The nanobody described here covered a mostly β-stranded surface of a DUF306 domain-containing protein from Sorangium cellulosum, where valines lay among charged side chains and polar loops.

Target sequence: MLALLLAIPCYGVPVTASEHDRLASNRLAGTQWVLVSFVEGTTESALPQGTNSTLKFSAGEPPLASGHAGCNWYHGSYRVERDRLSFGPIATTRMACLSEATAQHEPRYLRALETAGVFEVTPGRLTISYGEGRGVLVFRRA

Starting nanobody: QVQLVESGGGLVQAGGSLRLSCAASGSLFDVEIMGWYRQAPGKQRELVAAIIGDSILIYADSVKGRFTLSRDNAKNTVYLQMNSLKPEDTAVYYCNVKKGGRYWGQGTQVTVSS

Predicted structure:
């Protein structure tokens, strides 16, 4: 775009078809979410009392996901291909959790992200299947 | 705030069918989880069937193949078609919607006689 605005003597490099398709298909970019529950089989698990997990997808480059896992902040790259979502290696801060329940929740949440697959999104809701369909993370819009 | 009104319960012979309906007072768009639970006397409330998000359907093993969950977004209504009913399906059936908070209907009694 900027190169096209300059009307300069050399050509601007257009966005490649692959990059253009990636940008056009990323329905998560710029969105922010709060975890509502895990669902595995017929069991819905609420988060431990006083525990929050959040997920933000950057709008820019590189495509970064970040948030609060329970007691630690986390970040990693993300990729969206059609209806599938994947994360690169996730880095966290190293704070001790205040409760055993939160300490158990945090790695469960992060492992679910690491095995993410199919997602569905609307303006107010995000679901991410994980563990090859074993479970679903259910989020509401922040 | 979502208000839920259930209907369609009653007494039916084993092998028969019932269709439960749950009308929501507001849009079911962006509902996180919606479906049906049931509670028999002396037992804990259990999930019978639910839609997670737009398309993920789950059913308790005891009802798979006999019960079908569906919705009509134009009418903001969730349905549970119950076929091949058995005495062990006897319970109060509750509609449930999770949309920020969790909302329950009043319950409708289903009694299956042998």
């Amino acid at each position: 775009m900027l190169a096209l605005l300059l009307a300069i003597p050399c050509y601007g490099v257009p966005v490649t078809a692959s990059e253009h398709d990636r940008l056009a298909s990323n329905r998560l970019a710029g969105t922010q979410w709060v975890l509502v529950s895990f669902v595995e089989g017929t069991t819905e698990s609420a988060l431990p009392q006083g525990t929050n997990s959040t997920l933000k997808f950057s709008a820019g480059e590189p495509p970064l996901a970040s948030g609060h896992a329970g007691c630690n902040w986390y970040h990693g790259s993300y990729r969206v291909e059609r209806d599938r979502l994947s994360f690169g290696p996730i880095a966290t801060t190293r704070m001790a959790c205040l409760s055993e329940a939160t300490a158990q929740h945090e790695p469960r949440y992060l492992r679910a992200l690491e095995t993410a697959g199919v997602f569905e999104v609307t303006p107010g809701r995000l679901t991410i299947s994980y563990g090859e369909g074993r479970g679903v993370l259910v989020f509401r819009r922040a | 705030q979502v208000q839920l009104v259930e209907s369609g319960g009653g007494l039916v012979q084993a092998g028969g069918s019932l269709r439960l309906s749950c009308a929501a007072s507001g849009s079911l768009f962006d509902v996180e989880i919606m479906g049906w639970y049931r509670q028999a006397p002396g037992k804990q409330r259990e999930l019978v069937a639910a839609i997670i998000g737009d398309s993920i359907l789950i059913y308790a093993d005891s009802v798979k193949g006999r019960f079908t969950l569906s919705r009509d977004n134009a009418k903001n209504t969730v349905y549970l078609q119950m076929n091949s009913l058995k005495p062990e399906d006897t319970a109060v059936y509750y509609c449930n919607v999770k949309k920020g908070g969790r909302y329950w209907g009043q319950g409708t009694q289903v009694t299956v006689s042998s």

On the target, V36, V39, V136 and V138 offered hydrophobic surface, while E44, E120 and R125 supplied charge. The binder's CDR1 met the target's T122–R125 turn, CDR2 lay near E120, and CDR3 reached E44. Numbering is sequential along each chain and follows no antibody scheme.

All structures and binding effects below, however believable, were computed and not measured. Each mutant was built from and compared with the incumbent, the best design so far, and its mutations were carried forward only if it took that place.

## Mutant 1: D54Y

D54Y was predicted to diminish binding sharply. In CDR2, D54 had formed a salt bridge with target R125 and a backbone hydrogen bond to target E120, despite their like charges. The mutant could not be placed reliably, perhaps because tyrosine removed the salt bridge and added bulk.

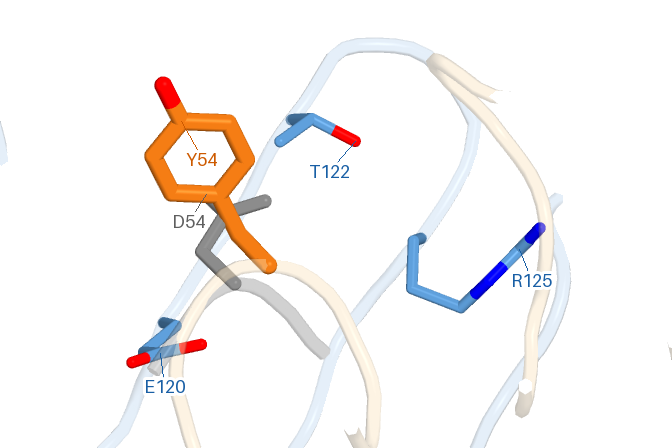
D54Y is shown with the old side chain gray, the new one orange, and target E120, T122 and R125 blue. Here and below, any dashes link polar atoms that lie close in one sampled model; the text counts only contacts that most of the models share.

## Mutant 2: I56F

I56F, also in CDR2, was expected to help, and this mutant became the incumbent. Like isoleucine, phenylalanine rested against target V136. Binder I52 now reached that valine too, and binder S55 gained a backbone hydrogen bond to target E120, suggesting that the ring seated the loop better.

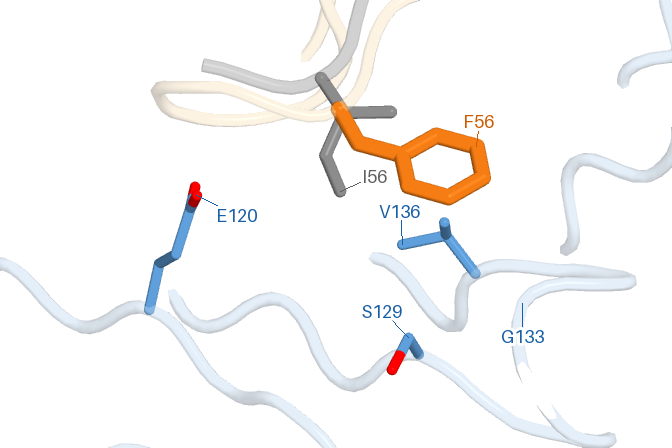
I56F is shown with target E120, S129 and V136.

## Mutant 3: D30E, V31I, G53S, F56L

Together, D30E, V31I, G53S and F56L were expected to hurt badly. Binder D30 had hydrogen-bonded to target T122 and the G124 backbone, and the backbone of binder V31 to target R125. In CDR2, G53 had grazed the surface and F56 had covered target V136. These chemically modest changes left no dependable binding mode, and none could be blamed individually.

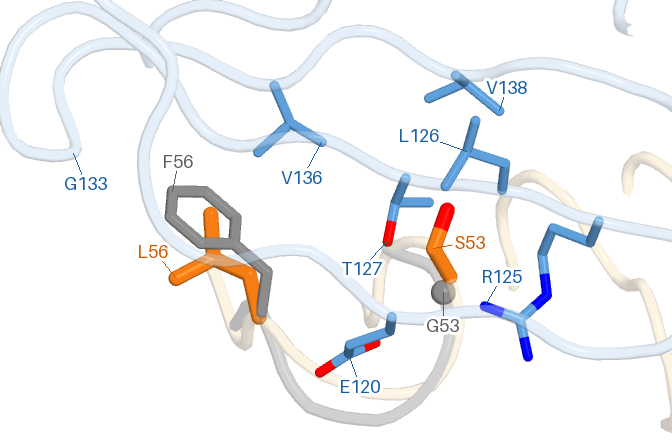
F56L and G53S are overlaid on the earlier pose, near target E120, R125, T127 and V136.

## Mutant 4: D30N, E32N, D54Y, F56M

The combination of D30N, E32N, D54Y and F56M was predicted to diminish binding greatly. It removed three binder acids, including E32 and D54, the salt-bridge partners of target R140 and R125, and replaced the ring on target V136. The new contacts were uncertain, though D54Y had already been damaging alone.

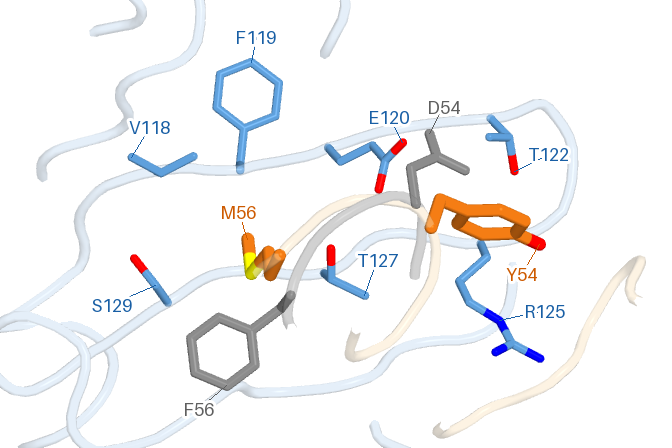
F56M and D54Y appear beside target V118, E120 and R125.

## Mutant 5: S55R

S55R was predicted to boost binding and was kept. Serine in CDR2 had hydrogen-bonded to target E120. Arginine retained the backbone bond, lay against E120, and formed salt bridges with both it and target D83. Matching this acidic patch apparently outweighed losses elsewhere, including the salt bridge from binder K98 to target E44.

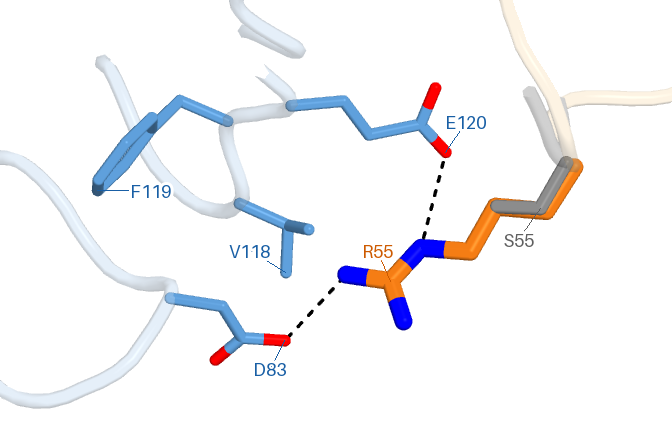
S55R is shown with target D83 and E120.

## Mutant 6: D54Y

Tried on the new incumbent, D54Y was again expected to hurt severely. The aspartate had still been paired with target R125, and the mutant again found no convincing placement. The improvements next door evidently could not compensate.

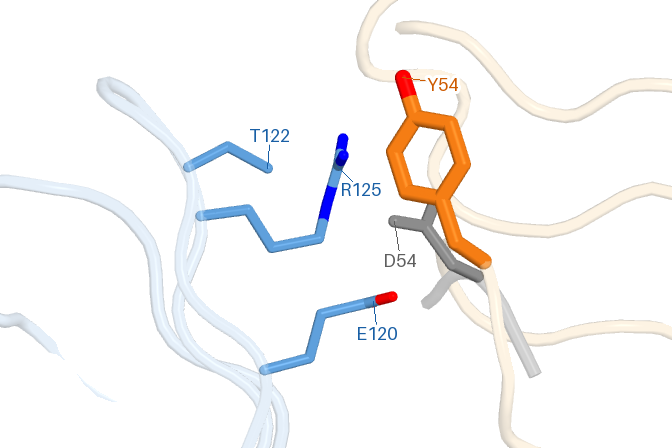
D54Y appears beside target E120, T122 and R125.

## Mutant 7: E32M

E32M, in CDR1, was predicted to diminish binding markedly. Glutamate had leaned on target V138, whereas methionine spread across V36, R125, V138 and R140, and binder K98 regained its salt bridge to target E44. These seemingly favorable contacts did not explain the result.

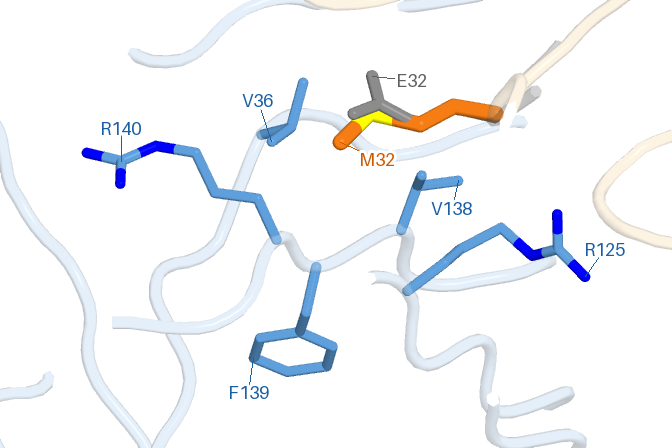
E32M is shown among target V36, R125, V138 and R140.

## Mutant 8: F29E, E32M, I58V, K99L

As a set, F29E, E32M, I58V and K99L were expected to help, and all were carried forward. Binder position 29 shifted from target P123 to T122, while the methionine made the same broad contacts as in mutant 7. Binder V58 settled against target G41, which isoleucine had only brushed, and position 99 in CDR3 still had no lasting contact. No single mutation could be credited, but the comparison showed that a change unfavorable alone can belong to a favorable combination.

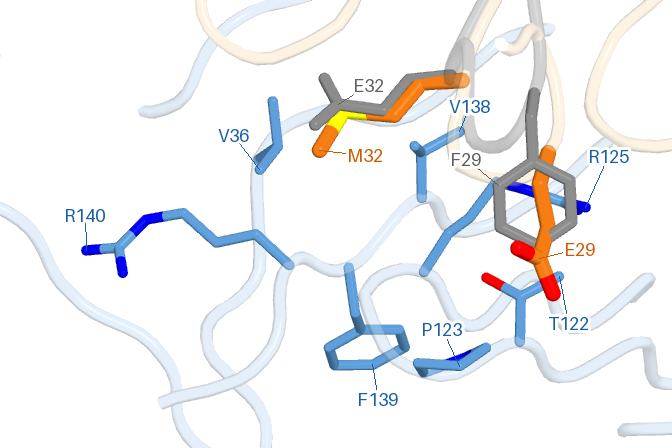
E32M and F29E appear with target V36, T122, P123 and V138.

## Mutant 9: D30G

D30G was predicted to diminish binding steeply. Glycine gave up aspartate's hydrogen bonds to target T122 and the G124 backbone, and merely skimmed R125. Binder M32 also lost target V36, and binder R55 its salt bridge to target E120, suggesting that the aspartate helped position the wider interface.

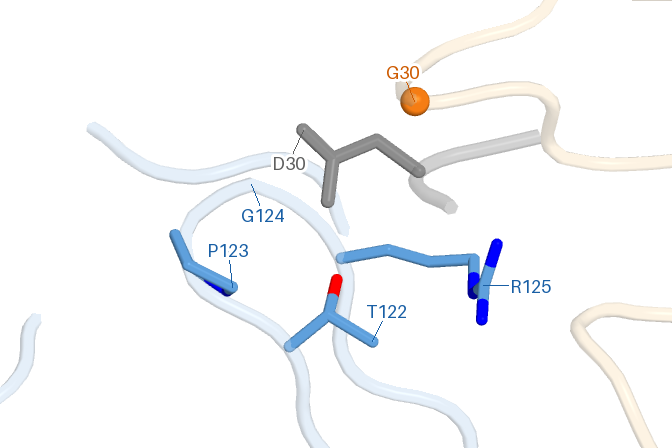
D30G is shown beside target T122, G124 and R125.

## Mutant 10: I33V

I33V, in CDR1, was expected to hurt. Isoleucine had rested on target E44, but valine, one carbon smaller, made no persistent contact. The shorter reach probably mattered more than a new contact between binder E29 and target P123.

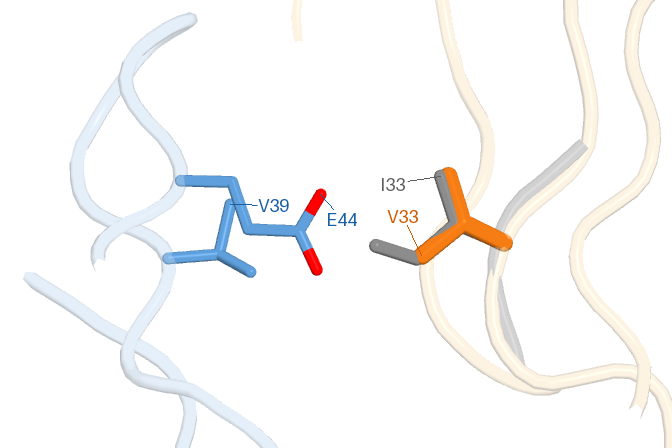
I33V appears with target V39 and E44.

## Mutant 11: D30R, V31L, R55S

Combining D30R, V31L and R55S was predicted to diminish binding heavily. Binder R30 lost the hydrogen bonds to the target turn, and S55 kept hydrogen bonds to target E120 but could not form arginine's salt bridges. Binder L31 preserved the backbone bond to target R125, making the two charge changes the likelier causes.

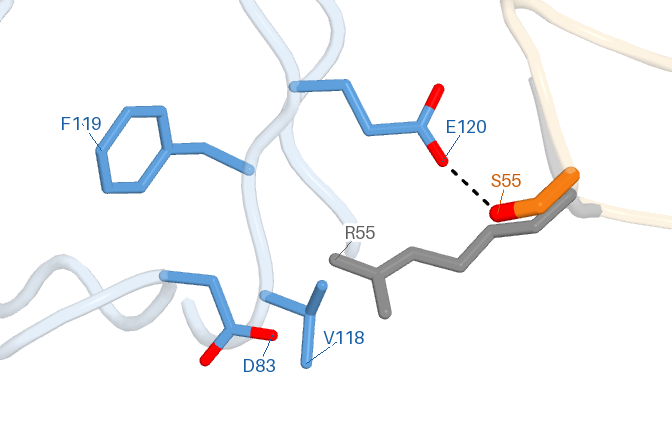
R55S is shown with target D83 and E120.

## Mutant 12: D30N, M32I, I52Y, Y59N

D30N, M32I, I52Y and Y59N were jointly expected to hurt a great deal. Although similar to aspartate in shape, binder N30 did not keep the bonds to target T122 and G124. Binder I32 held target V36 and V138 but lost R125 and R140. In CDR2, Y52 still covered target V39 and V136, and N59 remained peripheral. The CDR1 losses offered a plausible explanation, though none was isolated.

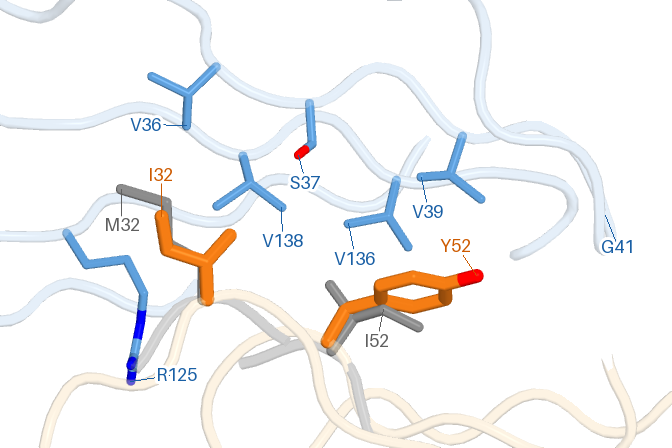
M32I and I52Y appear among target V36, V39, V136 and V138.

## Mutant 13: V31Q, D54E, V58A

V31Q, D54E and V58A together were predicted to boost binding, giving a new incumbent. Binder E54 kept the salt bridge to target R125 and the backbone bond to target E120, and now lay against E120 without the close approach of like charges. Its extra methylene may have eased repulsion, although it was not tested alone. Binder Q31 and A58 preserved their predecessors' contacts with target R125 and G41.

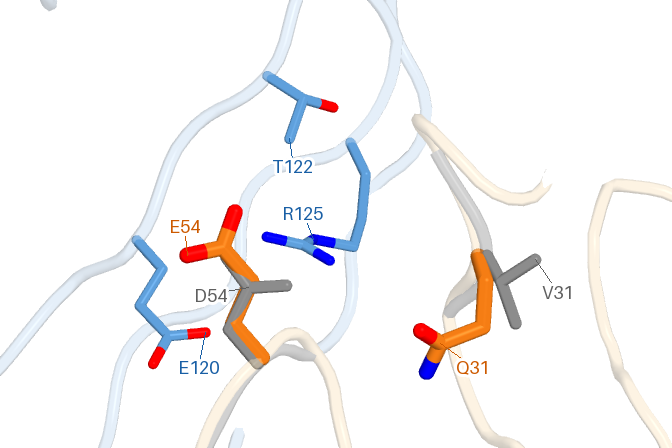
D54E and V31Q are shown with target E120, T122 and R125.

## Mutant 14: R55E

The charge reversal R55E was expected to hurt. The backbone bond to target E120 survived, but the salt bridges to D83 and E120 vanished. An acid now sat close to E120, probably turning attraction into repulsion.

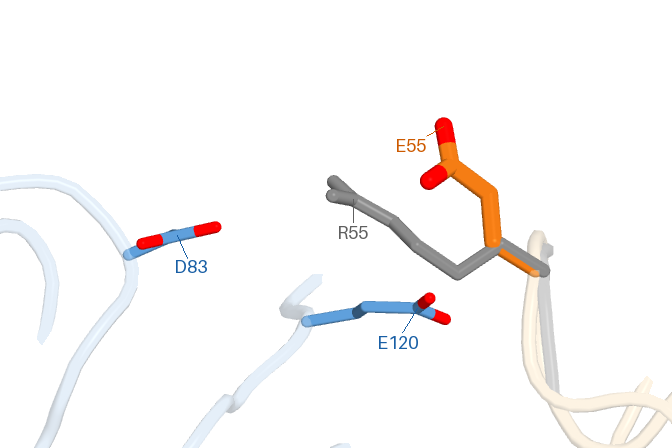
R55E appears beside target D83 and E120.

## Mutant 15: D30F

D30F was predicted to diminish binding drastically. A phenyl ring cannot reproduce aspartate's hydrogen bonds to target T122 and G124, a likely reason why no trustworthy complex emerged.

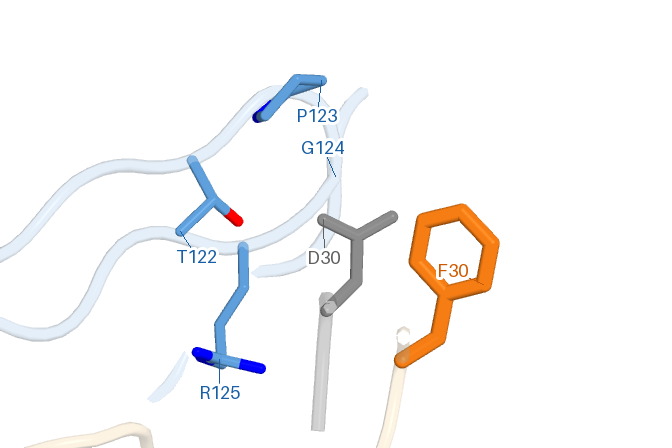
D30F is shown with target T122, P123 and G124.

## Mutant 16: I52N

I52N, in CDR2, was expected to hurt severely. Isoleucine had spanned target V39 and V136. The mutant's placement was unresolved, but a polar amide would presumably be a poor partner for these hydrophobic side chains.

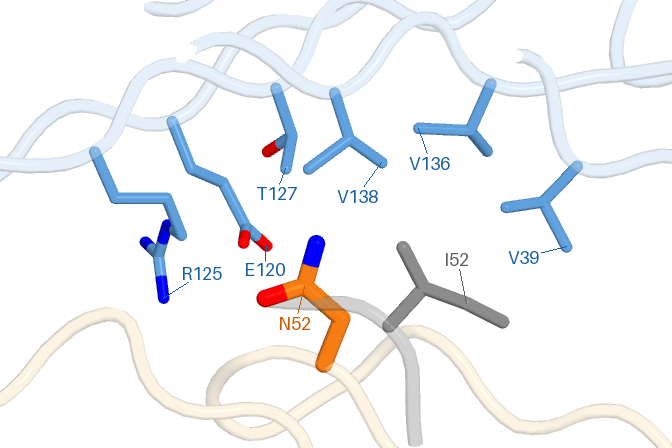
I52N is overlaid on the earlier pose, near target V39, V136 and V138.

## Mutant 17: I52V, E54G, F56I, G100D

Taken together, I52V, E54G, F56I and G100D were predicted to diminish binding greatly. They shortened the side chain on target V39 and V136, removed the acid paired with target R125, and took away a ring that by then touched target V118, E120, S129 and V136. Binder G100 had made no stable contact. Trimming CDR2 was a plausible cause, but there was no reliable structure to support it.

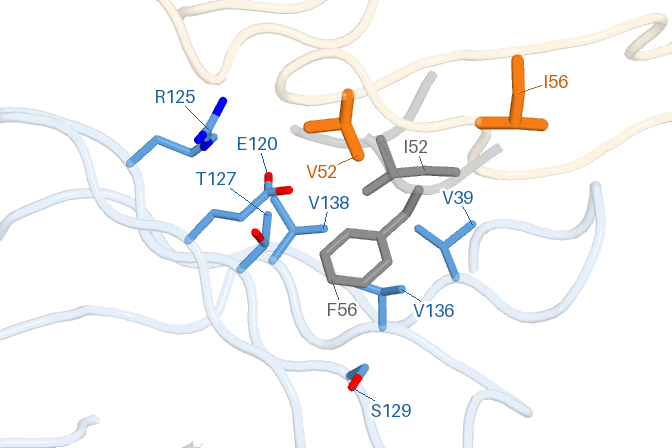
I52V and F56I are overlaid on the earlier pose, near target V39, E120, S129 and V136.

## Mutant 18: E54Y, A58S, K98Y, R102H

E54Y, A58S, K98Y and R102H were expected to hurt badly in combination. Binder E54 had paired with target R125, and binder K98 and R102 with target E44, while the alanine had touched target G41. The mutant could not be positioned with confidence, possibly because largely neutral rings had replaced charged partners at both sites.

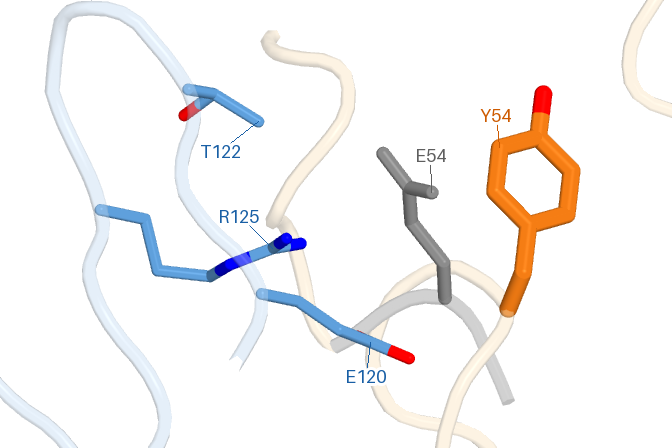
E54Y is overlaid on the earlier pose, near target E120, T122 and R125.

## The final design and what the target favored

Mutant 13 was the best design overall and was predicted to bind far better than the start, with a confidently modelled interface. It differed from the start by F29E, V31Q, E32M, D54E, S55R, I56F, I58A and K99L.

Final sequence: QVQLVESGGGLVQAGGSLRLSCAASGSLEDQMIMGWYRQAPGKQRELVAAIIGERFLAYADSVKGRFTLSRDNAKNTVYLQMNSLKPEDTAVYYCNVKLGGRYWGQGTQVTVSS

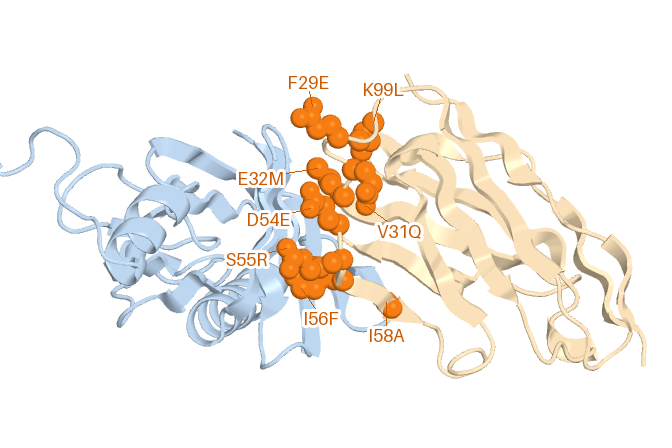
The final complex is shown with the target pale blue, the binder pale orange, and side chains that differ from the start as orange spheres.

The predictions favored a binder anchored through CDR1 and CDR2. In CDR1, that meant aspartate at 30 to hydrogen-bond to the target turn, and isoleucine at 33 to reach target E44. In CDR2, it meant a hydrophobic residue at 52 and phenylalanine at 56 over the target's valines, an acid at 54 for target R125, and arginine at 55 for target D83 and E120. Binder K98 and R102 complemented target E44, though neither was tested alone, and binder M32 and E54 succeeded only within combinations.

The predictions argued against replacing binder D30, shortening 33 to valine, or placing asparagine at 52, tyrosine at 54 or an acid at 55.